Researcher: The target is an SH3 domain-containing protein from Cyanophyceae.

Target sequence: MFVSLLLMASMSWTPIPELAGQGVVLSQRIGDGVGEACRRVAIATDQTLYLYPRPVMTGDGNTRGETAIVGVFSDEQIQLLRANVPGVDGDDRFWHEIVDSIGNRGYILAFDPTTGQSTLRFCP

Starting minibinder: SNIDLSKVPEDEGARNAAVQELVDLIKAGDLKAAQELMQEILKYFESAKAAAELFEAVAEAAKPYAKDKKFMKDFAIVHGMLEQKIIALENQ

In silico complex, binder last:
């Protein structure tokens, strides 16, 4: 059990962040499985966000959209890959590209559709 | 008005003044100036922890405007620059 986690942790992976396009490429690690940009989902305990394959959805984000992959829940630990990605295909919202707690990659809303506040806070 | 940006990472007073100027520029509709100020501030950050403290201060200062759609659109752009810097520092 711990041996498997140590093996995954020994492989390095560094995503290329949006800010890195301004002069820094951080590609010295691959296959980490556990990201370094750790965040917690900062929504109400009875609220659910949804992970989408692209930064676009129909609706207001309070209900599951047609293309949703999975739910993302309050205090879930995730890896943040890219912050405040603009929506595509006419979506006027901002999105975070993440890897969820079980390894699904996709996009969640950057701002809580109910409160307008950030959907993420820093770990722990 | 004359903020020593080099002190923003370590001095709470300088940090609070810089945060207020960022918010004031966004309120004034001067997105370009807000982006330029954020870019200058970020030059002095070498620690993800210090940048996260700035992130939280900026987020707190924006709370009164959470329902202002115009403000929040511009805020997302400027605050996203800061979050990308934090990701970059975390991934070093």

Modeller: Every structure and binding outcome discussed here is computed rather than measured.

Researcher: What does E90Y, in the binder's fourth helix, do?

Modeller: It is predicted to weaken binding greatly. Glu90 rests against the target's Ala37 and forms a salt bridge with its Arg39. With tyrosine, the binder has no reliable placement, so its new contacts are unknown. Losing the charge that pairs with arginine is a plausible cause.

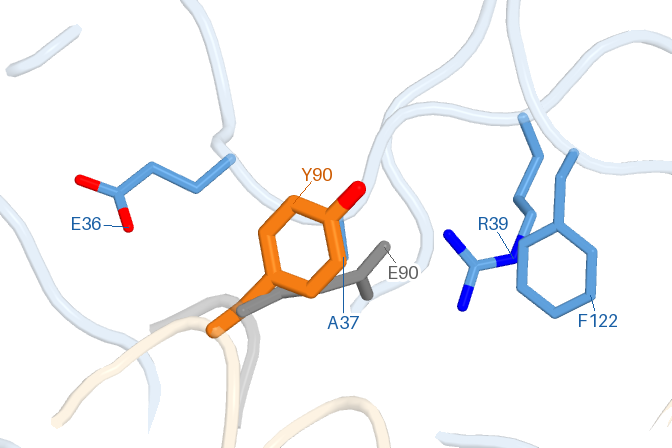
E90Y laid onto the earlier pose, with the old side chain gray, the new one orange, and target residues Glu36, Ala37, Arg39 and Phe122 blue. Dashes in these pictures mark polar contacts in a single prediction; the text goes by what most predictions agree on, which may be fewer bonds.

Researcher: And A52W, in helix 3?

Modeller: The calculation disfavors it relative to the start. Both alanine and tryptophan touch the target's Phe122, but the binder shifts, and its His79 gains a hydrogen bond to target Asn84. The large ring may be hard to accommodate where a methyl group sufficed.

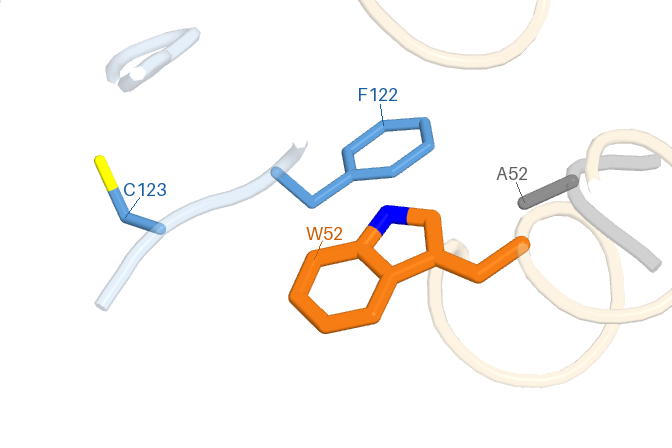
A52W beside target Phe122 and Cys123.

Researcher: How does I87Y, in helix 4, compare with the start?

Modeller: It is expected to reduce affinity sharply. Ile87 lies against target Ala37 and Leu80. In a shifted pose, tyrosine touches target Leu26, Ser27 and Ala37 and hydrogen bonds to the backbone of Leu26 and Gly35. Other contacts appear, including a salt bridge from binder Lys69 to target Asp92, but binder positions 83 and 87 both leave Leu80. The new contacts apparently cannot replace the original nonpolar fit.

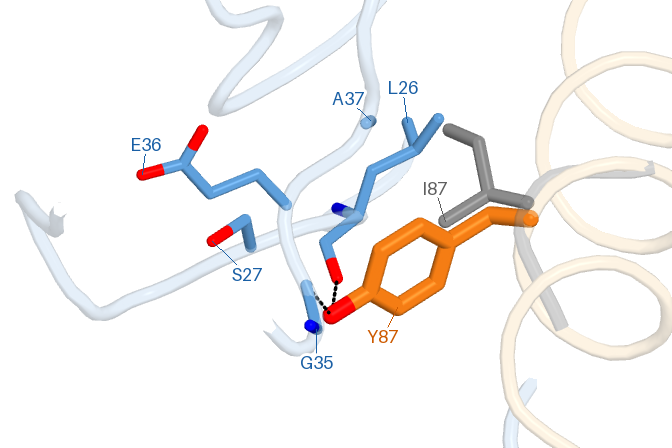
I87Y with target Leu26, Ser27, Gly35, Glu36 and Ala37, the old binder laid onto the new pose.

Researcher: What about A59E, in helix 3?

Modeller: This substitution is predicted to strengthen binding greatly, and the variant becomes the current lead. Ala59 has no stable partner, whereas the longer glutamate reaches target Ser118 and accepts a hydrogen bond. Binder His79 also gains a hydrogen bond to target Asn84 and contact with Phe111, so the benefit may be partly indirect.

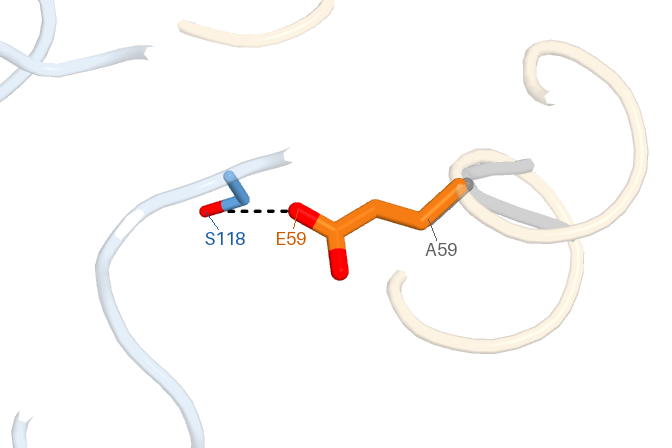
A59E beside target Ser118.

Researcher: On that background, what comes of E83Y in helix 4?

Modeller: It is strongly disfavored by the calculation. Glu83 forms a salt bridge with target Arg39 and touches Leu80 and Ala83. Tyrosine keeps those neighbors, trades the bridge for a hydrogen bond, and adds target His96 and Phe122. Despite the extra contacts, a rigid, bulky ring may suit this site poorly.

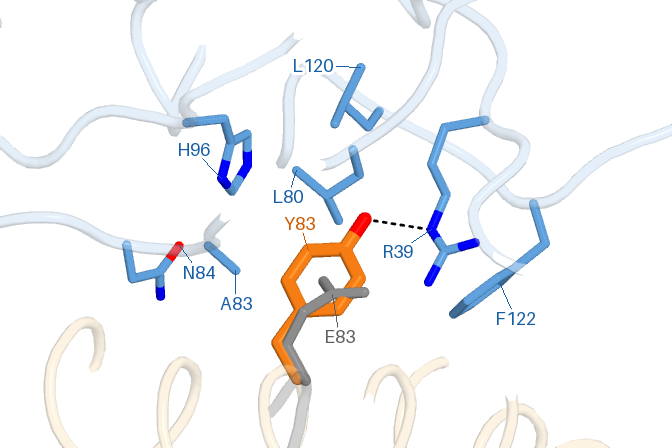
E83Y among target Arg39, Leu80, Ala83, Asn84, His96, Leu120 and Phe122.

Researcher: The next round has G80Y, one helical turn earlier.

Modeller: Binding is predicted to weaken severely. Gly80 only grazes target Asn84, and the tyrosine variant yields no trustworthy pose. I infer that the helix passes too close to the target here to leave room for a ring.

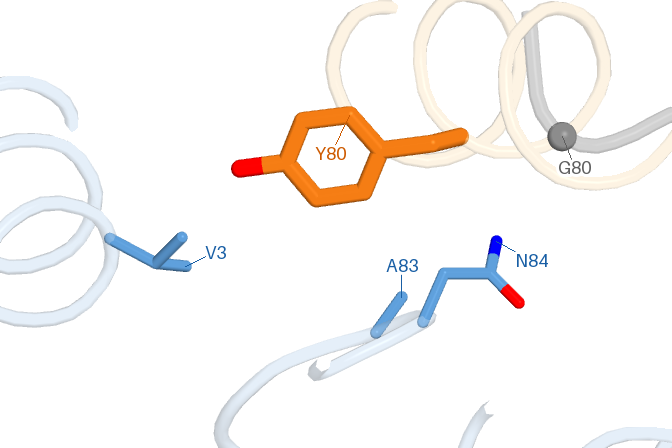
G80Y with target Val3, Ala83 and Asn84.

Researcher: Back at position 83, how does E83M fare?

Modeller: Expected affinity is about the same, so the current lead keeps glutamate. Methionine cannot form the salt bridge, but lies against target Arg39, Leu80, Ala83 and Phe122. Packing by a long, flexible chain seems able to compensate for the lost charge.

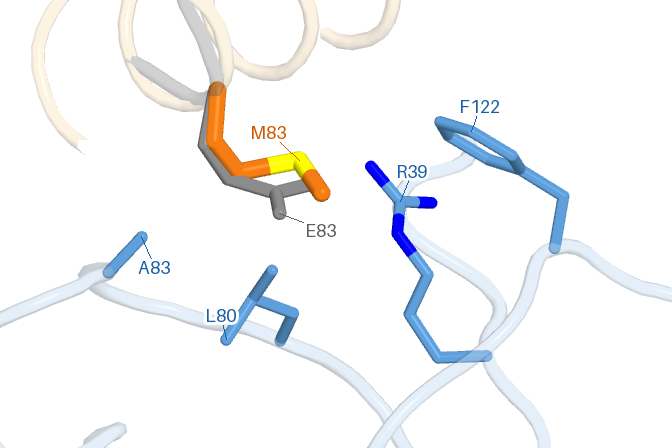
E83M with target Arg39, Leu80, Ala83 and Phe122, the old binder overlaid on the new pose.

Researcher: And E53I, in helix 3?

Modeller: Predicted binding is essentially unchanged, and the substitution is not kept. Neither side chain holds a contact with the target, which probably explains the tolerance. Binder Ile87 picks up target Arg82 without evident benefit.

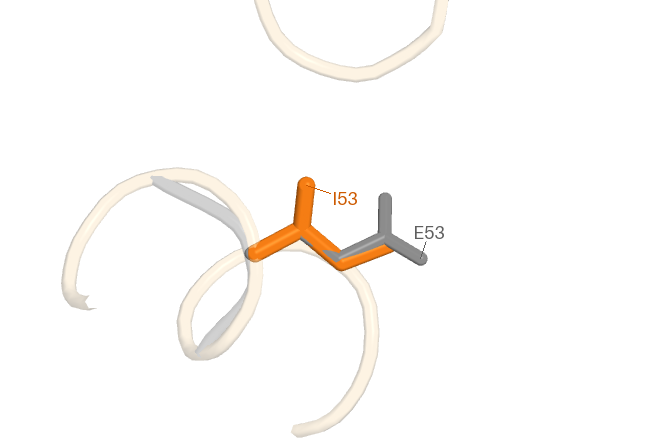
E53I, the old binder laid onto the new pose, with no target residue close enough to draw.

Researcher: What happens with F55D, in the same helix?

Modeller: It is expected to enhance affinity, and joins A59E in the current lead. Aspartate touches target Phe122, as phenylalanine does. Meanwhile, binder Glu59 loses its hydrogen bond to target Ser118, and binder His79 and Glu83 lose contact with target Phe111 and Leu80, respectively. These contacts do not explain the gain.

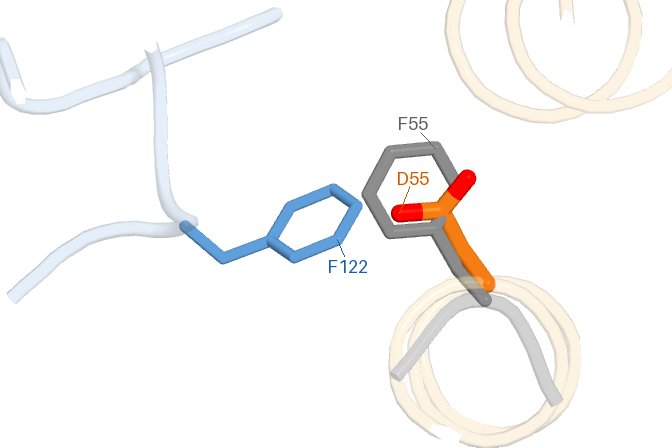
F55D beside target Phe122.

Researcher: How about N91H, near the end of helix 4?

Modeller: The calculation has no real preference, so asparagine stays. Asn91 just brushes target Glu36 and Ala37, while histidine settles against Glu36. That contact appears to add little.

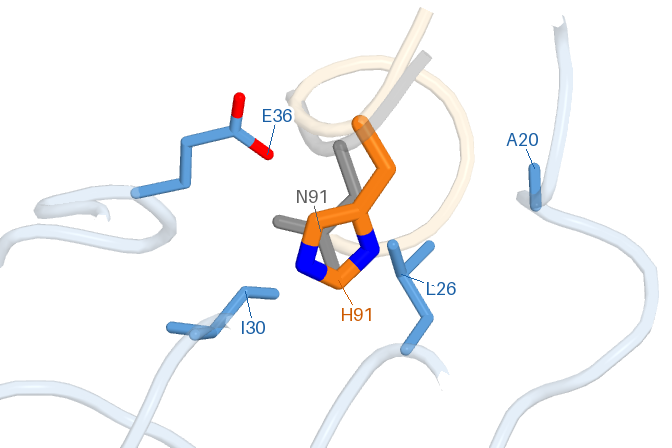
N91H with target Ala20, Leu26, Ile30 and Glu36, the old binder overlaid on the new pose.

Researcher: And next door, E90N?

Modeller: A large reduction in affinity is expected. Asparagine touches target Glu36 and hydrogen bonds to its backbone, but gives up glutamate's contact with Ala37 and salt bridge to Arg39. Both neutral replacements at position 90 fare badly, suggesting that a charge within reach of Arg39 matters.

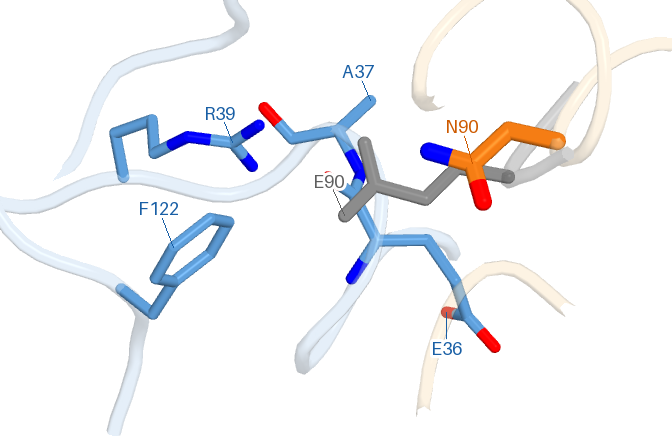
E90N with target Glu36, Ala37, Arg39 and Phe122.

Researcher: What does the round with E83D show?

Modeller: It is predicted to weaken binding greatly. Aspartate still touches target Ala83, but the salt bridge with Arg39 is gone. It has glutamate's charge on a chain one carbon shorter. Since methionine is tolerated in the previous lead and tyrosine is not, this position seems to need reach without bulk.

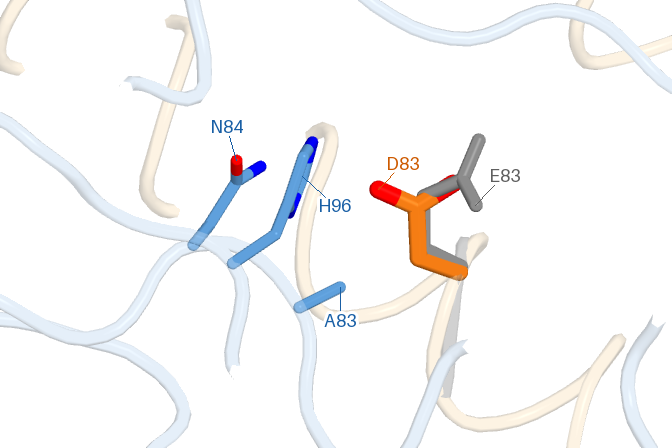
E83D with target Ala83, Asn84 and His96, the old binder laid onto the new pose.

Researcher: How does A76H, earlier in helix 4, turn out?

Modeller: The calculation disfavors it heavily. Like alanine, histidine contacts target Phe94 and Phe111 and hydrogen bonds through its own backbone to Asn84. However, binder Met72 and Phe75 lose Phe111, and binder Ala66 loses target Gly116. The larger side chain may wedge the neighboring surfaces apart.

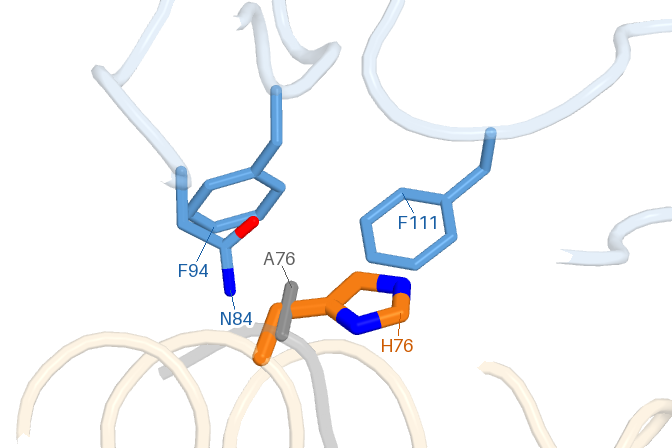
A76H with target Asn84, Phe94 and Phe111.

Researcher: And I86M, also in helix 4?

Modeller: That is expected to reduce affinity. Both residues sit against target Phe122, so the contacts give no clear reason. Perhaps branched isoleucine offers a firmer surface than flexible methionine.

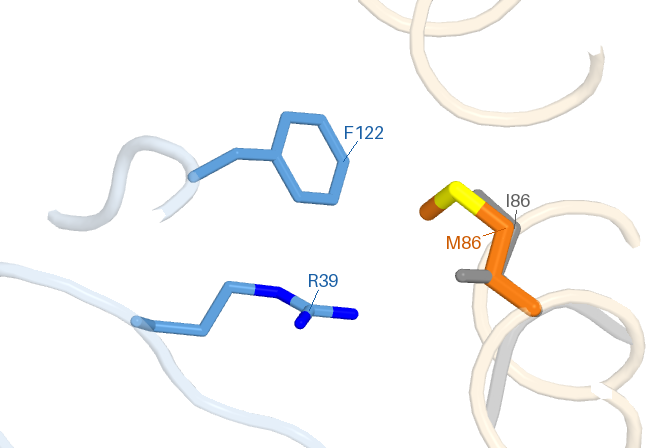
I86M beside target Arg39 and Phe122.

Researcher: What about Q84I, in the same helix?

Modeller: Predicted binding weakens substantially. Gln84 hydrogen bonds to the backbone of target Ala83 in the starting design, but has no lasting contact in the current lead. Isoleucine meets target Met8 and Val24 as the pose shifts. A new hydrophobic patch may draw the binder into a less favorable arrangement.

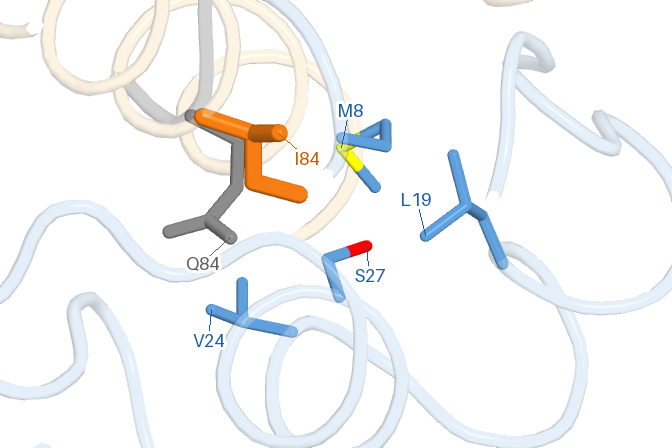
Q84I with target Met8, Leu19, Val24 and Ser27, the old binder overlaid on the new pose.

Researcher: How does I77M, in helix 4, compare?

Modeller: It leaves expected affinity about level and is not carried forward. Ile77 touches target Phe94 in the starting design, though not consistently in the current lead. Methionine restores that contact, which seems to contribute little.

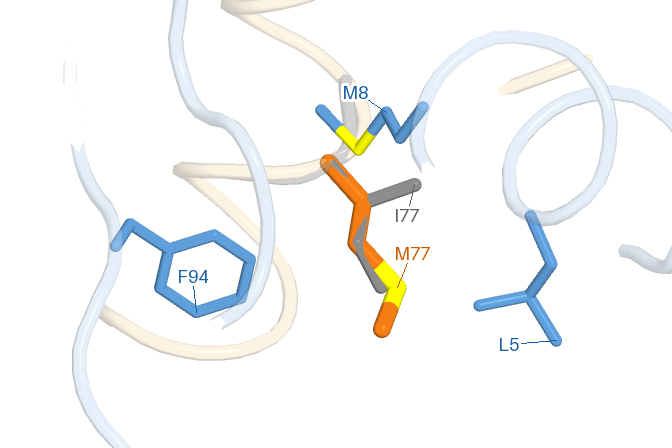
I77M with target Leu5, Met8 and Phe94, the old binder laid onto the new pose.

Researcher: Which design comes out best overall?

Modeller: The one carrying F55D+A59E. It is predicted to bind far more strongly than the start, with a confidently modelled interface.

Final sequence: SNIDLSKVPEDEGARNAAVQELVDLIKAGDLKAAQELMQEILKYFESAKAAAELDEAVEEAAKPYAKDKKFMKDFAIVHGMLEQKIIALENQ

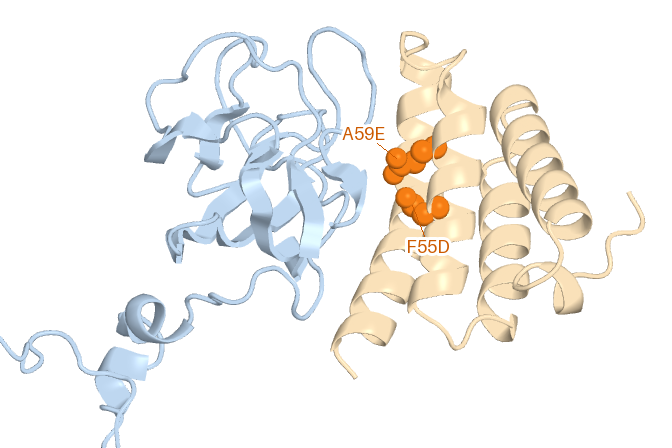
The final complex, with the target pale blue, the binder pale orange, and the side chains changed by F55D+A59E as orange spheres.

Researcher: So what does this target want from a binder?

Modeller: The predictions favor an interface carried mainly by helix 4. Binder Met72, Phe75 and Ala76 cover target Phe111, with Ala76 also meeting Phe94. Binder Ile86 and Ile87 supply branched, nonpolar surfaces for target Phe122 and Leu80, and binder His79 hydrogen bonds to target Asn84. The target's Arg39 pairs with binder Glu83 and Glu90. Position 90 appears to need the negative charge, while 83 needs a long, slender chain, either glutamate or methionine.

On binder helix 3, the calculations prefer alanine at 52, aspartate at 55 and glutamate at 59, although the final contacts do not establish why those acids help. Binder positions 53, 77 and 91 tolerate the substitutions tried.

The predictions argue against putting rings at binder positions 52, 76, 80, 83 or 87, shortening Glu83, neutralizing Glu90, or placing isoleucine at 84 or methionine at 86. They tend to favor preserving the close fit of helix 4 over adding contacts that disturb it.